User: An aspartate on a strand of a Mobiluncus nucleotidyltransferase, with other acids close by, faces a lysine of this antibody Fv. Both antibody chains are numbered sequentially.

Target: MQERLLRPLQEKPRETLKRNLDKVRAFLDCAHVTHPRVFGSVAQGEDRVDSDIDFLVVLPEGIGLMGKNRIREGLEDILGVPVDVVSDTPFTAGALDQARSEAVELGRIA

Starting design: VH: EVQLVESGGGLIQPGGSLRLSCAASGLTIGIYAMHWVRQAPGKGLEWVSVLDQEGNSYYADSVKGRFTISRNNSKNTLYLQMNSLRAEDTAIYYCARLKATRLDSWGQGTLVTVSS VL: DIQMTQSPSSVSASVGDRVTITCRASQGISYYLAWYQQKPGKAPQLLIYAASRRHSGVPPRFSGSGSGTDFTLTITSLQPEDFASYYCQQSFQYVPLTFGGGTKVEIK

Co-folded model of the target and the binder:
Amino acid sequence: MQERLLRPLQEKPRETLKRNLDKVRAFLDCAHVTHPRVFGSVAQGEDRVDSDIDFLVVLPEGIGLMGKNRIREGLEDILGVPVDVVSDTPFTAGALDQARSEAVELGRIA
Amino acid sequence: EVQLVESGGGLIQPGGSLRLSCAASGLTIGIYAMHWVRQAPGKGLEWVSVLDQEGNSYYADSVKGRFTISRNNSKNTLYLQMNSLRAEDTAIYYCARLKATRLDSWGQGTLVTVSS
Amino acid sequence: DIQMTQSPSSVSASVGDRVTITCRASQGISYYLAWYQQKPGKAPQLLIYAASRRHSGVPPRFSGSGSGTDFTLTITSLQPEDFASYYCQQSFQYVPLTFGGGTKVEIK
């Protein structure tokens, strides 16, 4: 198994994401992850070279903590940047309000 | 500024119950996996429990069946209900946020002492 | 469960010394290794994540290295505020998260 490494802190995560957008979409499609968006500093154009990428997505039913972590790891493998994966679910008592309001579709990241 | 503040610790007899709270500001606990980690006096760190975004809860073997992790998203507060307490549960209890693969934010801790 | 073996359990050192702390995982954990600093009477604070990446605000005298099973934290010029306990933690598996036994760095 090849060793994974994070990329050097030389470019903003937004640029890394744009460069790898096709690979990210292909991975998410294969994993049955839908409605992929980003939120947080990348979506707001405020990311720094050491920022994470925060994804807001719809996950397959029954995926669990470990399945979600495998999706996070797959995105990290493609991007070389720390990644969070947040599930867009209907029953949150407002917990997702800010993430949803910030969210930008992957195709719209300038 | 991210801040986690634990409360609810105290002195309790064996077999008793306590509920710990972890109030968060500067982060929304409902979108992260939130952990409890404890530290017995003079000892190292021991993982206790996690509540994931979806509401699934997981526990260390030493506390299964006795402890329950939960949250109230509208109050932005994490809880640990501790029942059937034992002397070996004596520890400082910390809440912590998992960001990606790291516990990047910790509270100051609250002391639980279980003694006759 | 993944066991984390941390050594030494304590070290006596002087200001300016180089201190090396090691952590070994019972199975391969890639780079999913974090280091925490805990000053007396305080909560742990994140120091290093992903084996080698410093958390925001951590001075460059702290460095992490390693991958797979063997990891090292190095303090290249010990300062008075660095006398503390240090813990490694694997995050390859989240249930459970596991910590090393800790290393207490004491003034000589």
């Amino acid at each position: 198994m090849q060793e994974r490494l994070l990329r050097p802190l030389q470019e903003k995560p937004r640029e890394t994401l744009k460069r790898n957008l096709d690979k990210v979409r292909a991975f998410l499609d294969c994993a049955h992850v839908t409605h992929p968006r980003v939120f947080g500093s990348v979506a707001q154009g405020e990311d720094r070279v050491d920022s994470d990428i925060d994804f807001l997505v719809v996950l397959p039913e029954g995926i669990g903590l470990m399945g979600k972590n495998r999706i996070r790891e797959g995105l990290e493998d493609i991007l070389g940047v720390p990644v969070d994966v947040v599930s867009d679910t209907p029953f949150t008592a407002g917990a997702l309000d800010q993430a949803r309001s910030e969210a930008v579709e992957l195709g719209r990241i300038a | 500024e991210v801040q986690l503040v634990e409360s609810g610790g105290g002195l309790i007899q064996p077999g008793g119950s306590l509920r710990l709270s972890c109030a968060a500001s500067g982060l929304t606990i409902g979108i992260y996996a939130m952990h409890w980690v404890r530290q017995a006096p003079g000892k190292g760190l021991e993982w206790v429990s996690v509540l994931d975004q979806e509401g699934n809860s997981y526990y260390a073997d030493s506390v299964k069946g006795r402890f329950t992790i939960s949250r109230n998203n509208s109050k932005n507060t994490l809880y640990l209900q501790m029942n059937s307490l034992r002397a070996e549960d004596t520890a400082i209890y910390y809440c912590a946020r998992l960001k990606a693969t790291r516990l990047d934010s910790w509270g100051q801790g609250t002391l639980v002492t279980v003694s006759s | 469960d993944i066991q984390m073996t941390q050594s030494p359990s304590s070290v006596s050192a002087s200001v300016g010394d180089r201190v090396t702390i090691t952590c070994r995982a019972s199975q391969g954990i890639s780079y999913y290794l974090a280091w925490y600093q805990q000053k007396p009477g305080k909560a742990p604070q994140l120091l290093i994540y992903a084996a080698s990446r410093r958390h925001s605000g951590v001075p460059p005298r702290f460095s992490g290295s390693g991958s797979g099973t063997d990891f090292t934290l190095t303090i290249t010029s010990l300062q008075p505020e660095d006398f503390a306990s240090y813990y490694c933690q694997q995050s390859f598996q989240y249930v459970p998260l596991t910590f090393g036994g800790g290393t207490k760095v004491e003034i000589k």

How should I read the comparisons?

Model: The structures and binding effects are computed estimates, which only experiments could confirm. Each variant is built on and compared with the working design, the best so far.

User: What happens with VH p.Thr28Leu, p.Val50Pro and p.Arg102Ala together?

Model: Thr28 rests against target Ala95, Val50 has no consistent contact, and Arg102 forms a salt bridge with target Asp52. The variant ranks far worse, with no reliable binding pose. Lost charge pairing or a proline-distorted strand could be responsible, but the effects cannot be separated.

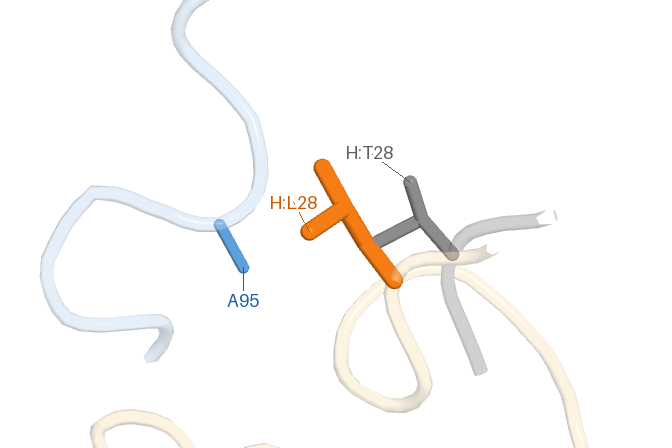
VH p.Thr28Leu beside target Ala95, with the old side chain gray, the new one orange and target residues blue. Dashes in these pictures mark polar contacts in a single prediction; the text counts only contacts that most of the models share.

User: And VH p.Gly30Asn?

Model: This CDR-H1 glycine grazes target Ala95. The substitution is expected to hurt. Asparagine brushes target Phe91 and Thr92 instead, while VH Ile31 loses target Val86 and VH Lys99 loses its bridge to target Asp52. A side chain here may displace the loop.

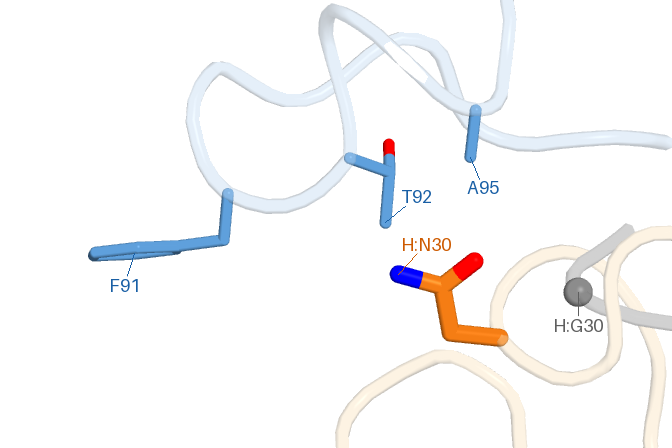
VH p.Gly30Asn with target Phe91, Thr92 and Ala95.

User: What about VH p.Tyr58Leu and p.Lys99Leu with VL p.Tyr49Phe?

Model: Tyr58 lies against target Leu65, Lys99 bridges to target Asp52, Asp54 and Asp84, and Tyr49 skims target Asp50 and Pro82. This combination scores far below the working design and has no dependable pose. Leucine cannot balance the acidic cluster, a plausible cause, though not an isolated one.

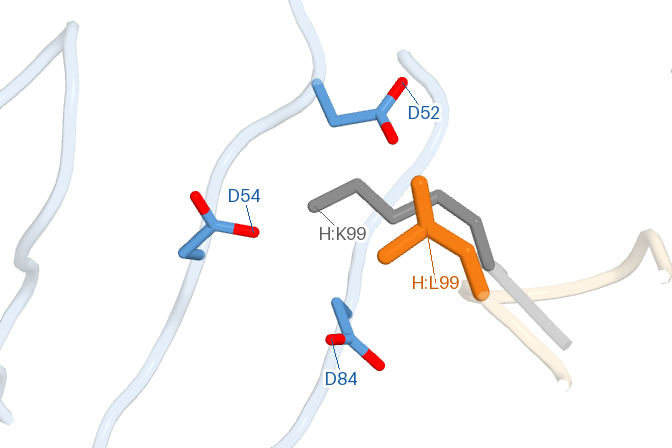
VH p.Lys99Leu with target Asp52, Asp54 and Asp84.

User: How does VH p.Gly30Trp fare?

Model: It replaces the same glycine beside target Ala95, and is predicted to bind far worse. Tryptophan covers Ala95, but VH Ile31 loses that contact and the VH Lys99 bridge to target Asp52 again disappears. Both results suggest this position has little room.

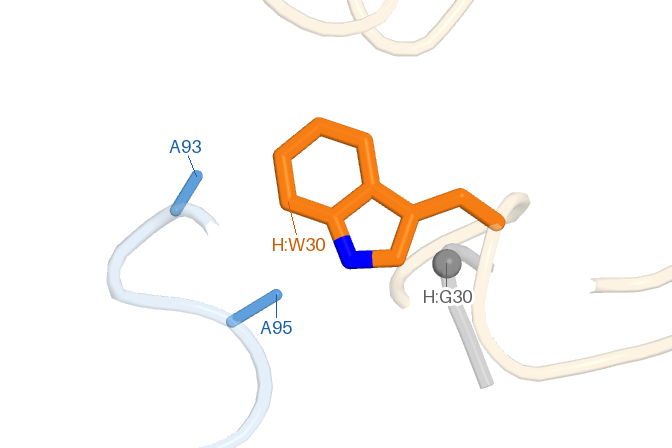
VH p.Gly30Trp with target Ala93 and Ala95.

User: Suppose VL takes p.Ser30Asp, p.Tyr32Asp and p.Arg53Asp?

Model: Ser30 is just within reach of target Arg4, and Tyr32 contacts target Glu73. Arg53 lies along target Leu6 and Leu9 and hydrogen-bonds to the Arg7 backbone. The result is expected to be a much weaker binder, and its pose is uncertain. Short acids may suit neither the leucines nor the glutamate.

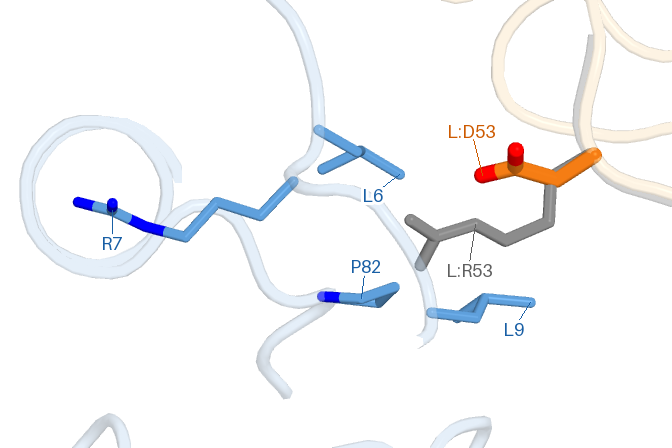
VL p.Arg53Asp, overlaid on the earlier design's pose, with target Leu6, Arg7, Leu9 and Pro82.

User: What does VL p.Tyr94Gln do?

Model: This CDR-L3 tyrosine touches target Leu65 and Asn69, hydrogen-bonding to the latter. Glutamine ranks better and enters the working design. It keeps those interactions, so the ring seems dispensable, but the contacts do not explain the gain.

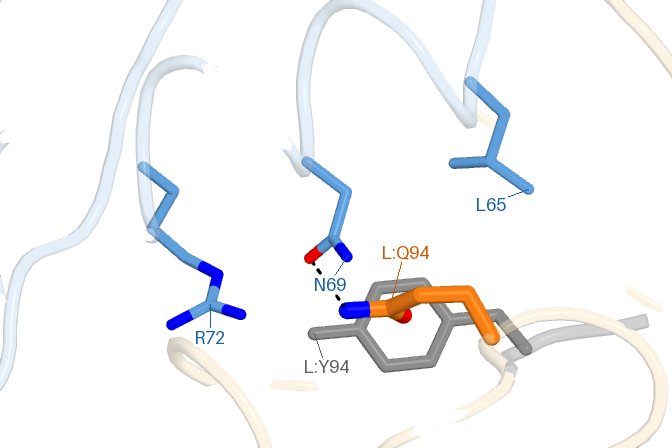
VL p.Tyr94Gln with target Leu65, Asn69 and Arg72.

User: And VH p.Tyr58Leu alone?

Model: The CDR-H2 tyrosine sits against target Leu65. The variant scores below the working design. Leucine makes no lasting contact, and VL Gln94 also loses Leu65, although VH Asp52 and Asn56 now touch it. The longer aromatic side chain probably reaches this helix more readily.

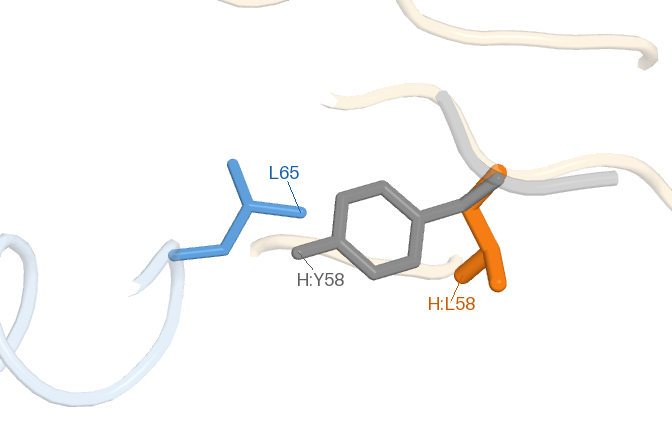
VH p.Tyr58Leu with target Leu65.

User: What about VH p.Gln53Asn?

Model: Gln53 contacts target Val86 and Ser87, with hydrogen bonds to Lys68 and the Ser87 backbone. Shortening it is expected to help, and asparagine is carried forward. Those bonds persist. VH Glu54 trades its bridge to target Lys68 for a hydrogen bond to Ser87, and VH Tyr58 gains one to the target Leu65 backbone. The shorter amide may let the loop settle more closely.

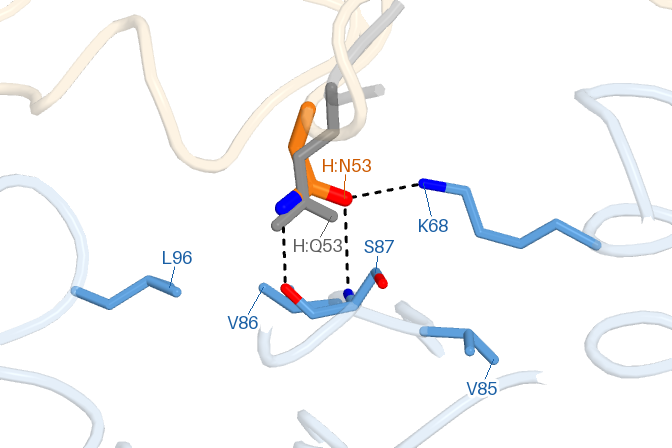
VH p.Gln53Asn with target Lys68, Val85, Val86, Ser87 and Leu96.

User: How do VH p.Asn56Asp and p.Arg102Gln do with VL p.Tyr49Phe?

Model: Asn56 grazes target Gly64 and Leu65, Arg102 pairs with target Asp52, and Tyr49 skims target Asp50 and Pro82. Together they rank far worse. The new aspartate and phenylalanine make only glancing contact, and glutamine has no stable partner. VH Lys99 regains its bridge to target Asp52, but losing the arginine's charge may still contribute.

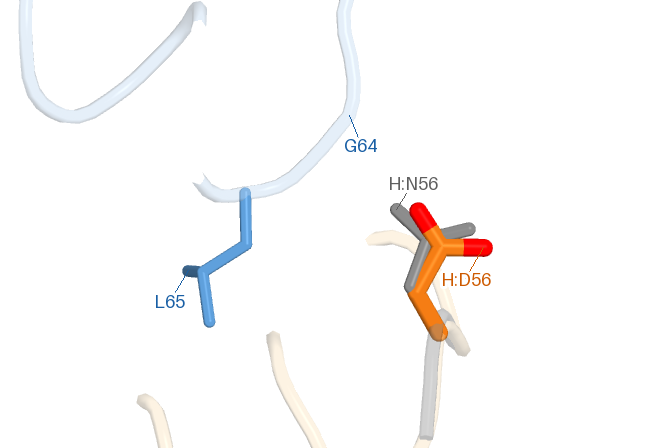
VH p.Asn56Asp with target Gly64 and Leu65.

User: And VH p.Thr101Glu with VL p.Tyr32Asn and p.Val95Phe?

Model: Thr101 only brushes target Arg72. Tyr32 now rests on Arg72 and hydrogen-bonds to target Glu76, while Val95 meets target Leu65. Binding is predicted to be far worse. Glutamate bridges to Arg72 and phenylalanine keeps Leu65, but asparagine scarcely reaches the target and VL Gln94 loses target Asn69. The new bridge apparently cannot offset the other changes.

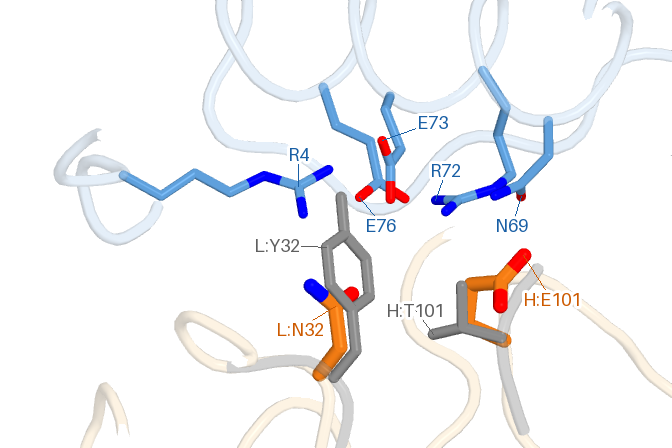
VL p.Tyr32Asn and VH p.Thr101Glu with target Arg4, Asn69, Arg72, Glu73 and Glu76.

User: What follows from VL p.Arg53Lys?

Model: This CDR-L2 arginine spans target Leu6 and Leu9 and binds the Arg7 backbone. Lysine scores far below it. Those contacts vanish, leaving a slight touch on target Pro82, and VL Tyr31 loses target Arg4. In this design, positive charge alone seems insufficient.

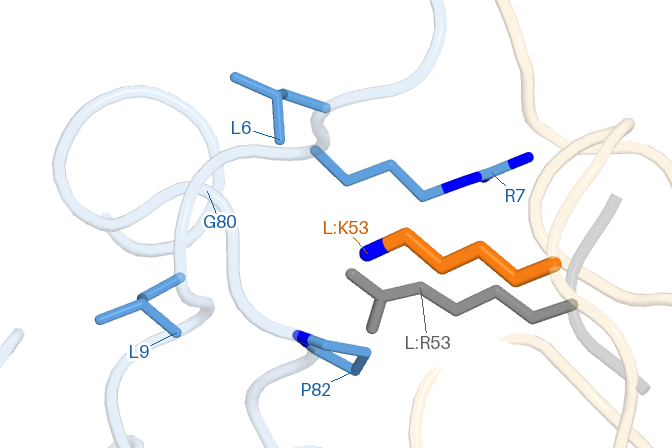
VL p.Arg53Lys with target Leu6, Arg7, Leu9, Gly80 and Pro82.

User: And VL p.Tyr32His?

Model: The tyrosine contacts target Arg72 and Glu76. Histidine ranks about the same and is not adopted. It rests against target Glu73 and hydrogen-bonds to it, so one polar ring can apparently stand in for another.

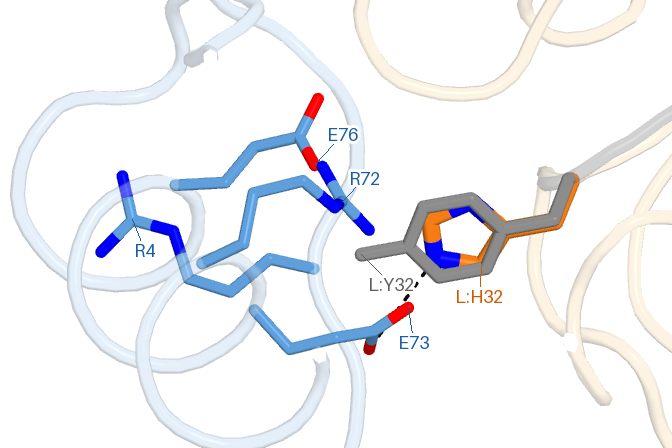
VL p.Tyr32His with target Arg4, Arg72, Glu73 and Glu76.

User: What about VH p.Glu54Asp and p.Thr101Phe with VL p.Gln94Pro?

Model: Glu54 hydrogen-bonds to target Ser87, Thr101 grazes target Arg72, and Gln94 hydrogen-bonds to target Asn69. This variant is expected to be a stronger binder and becomes the working design. Phenylalanine lies against target Arg72, Glu76 and Pro82, and proline against Leu65, Met66 and Asn69. The new aspartate makes little contact, while VH Asp52 gains a bridge to target Lys68. Broader nonpolar packing may explain the gain, but no single substitution can be credited.

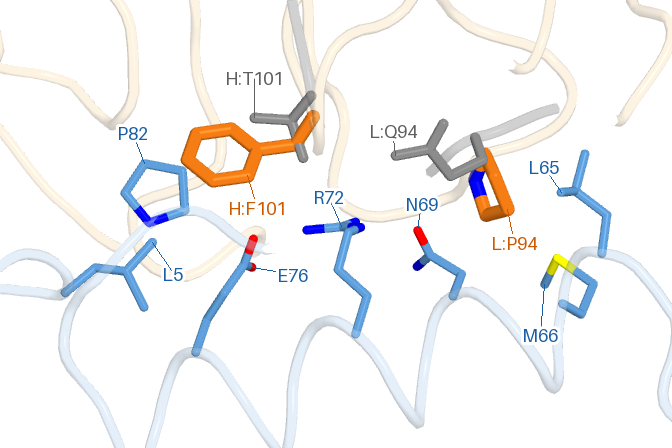
VL p.Gln94Pro and VH p.Thr101Phe with target Leu5, Leu65, Met66, Asn69, Arg72, Glu76 and Pro82.

User: How does VL p.Tyr31Trp compare?

Model: Tyr31 lies against target Arg4 and Leu5. Tryptophan scores level with it and is left out. It keeps Arg4 and hydrogen-bonds to its backbone but loses Leu5, perhaps an even trade.

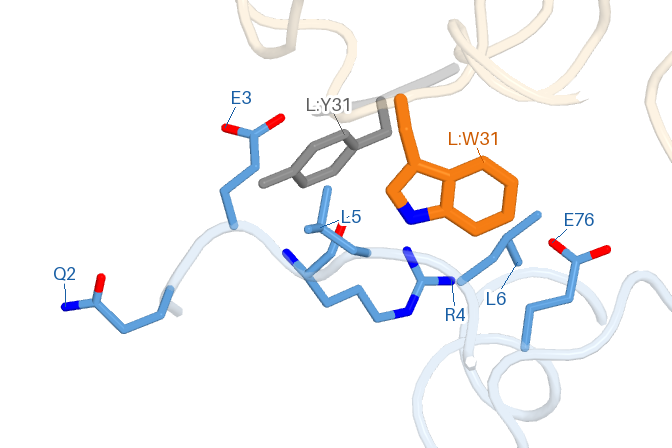
VL p.Tyr31Trp with target Gln2, Glu3, Arg4, Leu5, Leu6 and Glu76.

User: And VH p.Tyr32Glu?

Model: This tyrosine hardly reaches target Asp84. Predicted binding is essentially unchanged, so tyrosine stays. Glutamate finds no regular partner, suggesting a peripheral position.

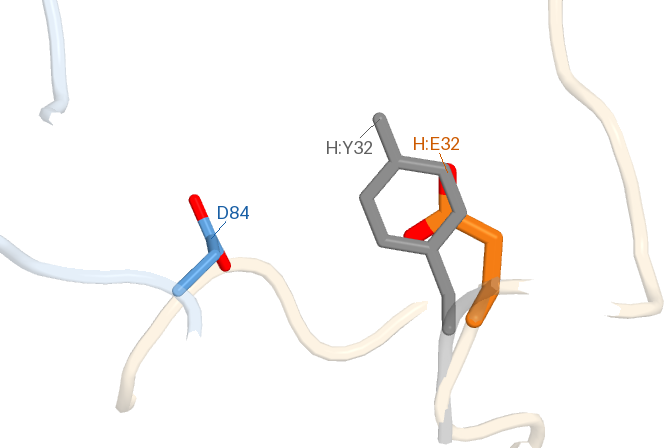
VH p.Tyr32Glu with target Asp84.

User: What does VL p.Arg53Lys do in the current working design?

Model: Arginine still contacts target Leu6, Leu9 and the Arg7 backbone. This time lysine ranks about equally, though it is not kept. It holds on to Leu6, which it lost before. The cost seems to depend on the rest of the interface, possibly because the added packing elsewhere steadies the pose.

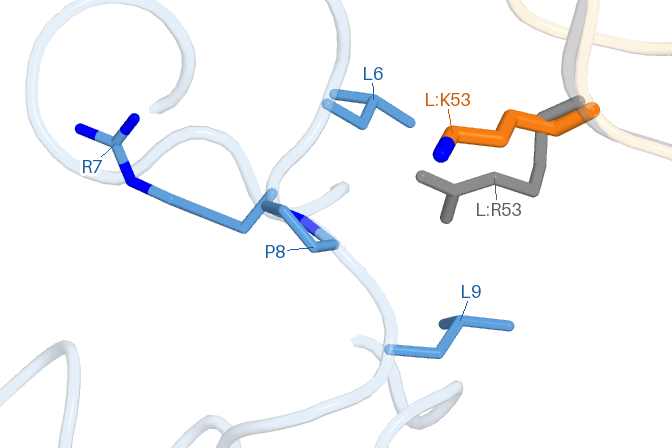
VL p.Arg53Lys with target Leu6, Arg7, Pro8 and Leu9.

User: What about VL p.Gln93Trp?

Model: Gln93 skims target Met66. The substitution is expected neither to help nor to hurt, and is not retained. Tryptophan does settle against Met66, but that contact apparently adds little.

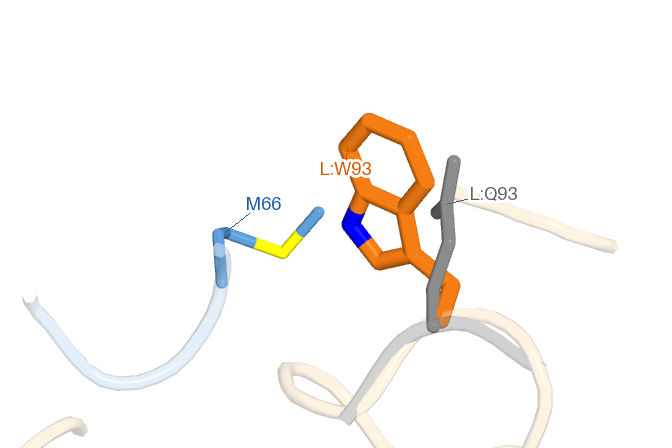
VL p.Gln93Trp with target Met66.

User: And VL p.Tyr31Asp?

Model: The tyrosine's partners are again target Arg4 and Leu5. Aspartate scores about the same, leaving the working design unchanged. It bridges to Arg4 and hydrogen-bonds to the Leu5 backbone, plausibly making up for the missing ring.

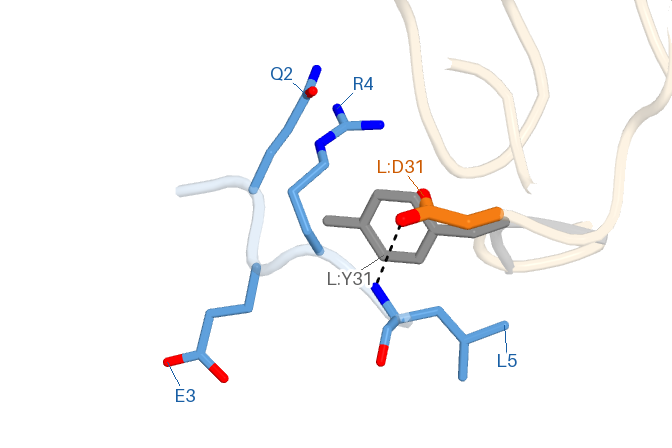
VL p.Tyr31Asp with target Gln2, Glu3, Arg4 and Leu5.

User: Which design is best overall?

Model: The one carrying VH p.Gln53Asn, p.Glu54Asp and p.Thr101Phe with VL p.Tyr94Pro, reached by way of glutamine. It is predicted to bind far better than the starting design, with a confidently modelled interface.

Final design: VH: EVQLVESGGGLIQPGGSLRLSCAASGLTIGIYAMHWVRQAPGKGLEWVSVLDNDGNSYYADSVKGRFTISRNNSKNTLYLQMNSLRAEDTAIYYCARLKAFRLDSWGQGTLVTVSS VL: DIQMTQSPSSVSASVGDRVTITCRASQGISYYLAWYQQKPGKAPQLLIYAASRRHSGVPPRFSGSGSGTDFTLTITSLQPEDFASYYCQQSFQPVPLTFGGGTKVEIK

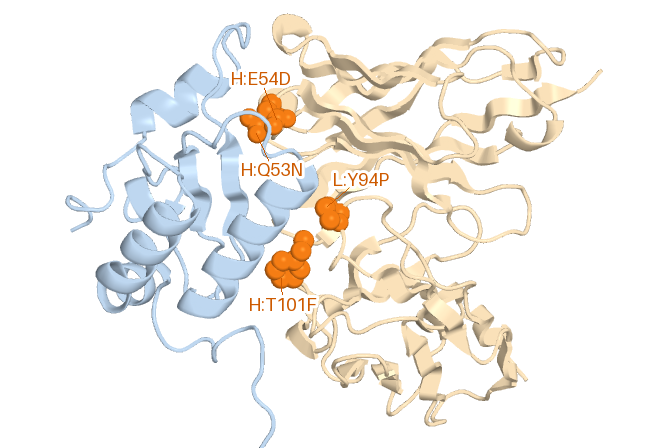
The whole final complex, with the target pale blue, the binder pale orange and side chains that differ from the start as orange spheres.

User: So what does this target want from a binder?

Model: The predictions favor positive charge at VH Lys99 and Arg102, facing the cluster of target Asp52, Asp54 and Asp84, although both were altered only in combinations. They favor a short amide at VH 53 for target Lys68 and Ser87, and tyrosine at VH 58 against target Leu65. VH Phe101 over target Arg72 and Pro82, and VL Pro94 against Leu65 and Met66, add packing, supported as a set with VH Asp54.

Arginine is the safer choice at VL 53, beside target Leu6 and Leu9, and a polar ring suits VL 32. VL 31, VL 93 and VH 32 tolerate the substitutions tried, without predicted gain. The predictions argue against enlarging VH Gly30, putting leucine at VH 58, or loading the VL contact loops with several aspartates at once.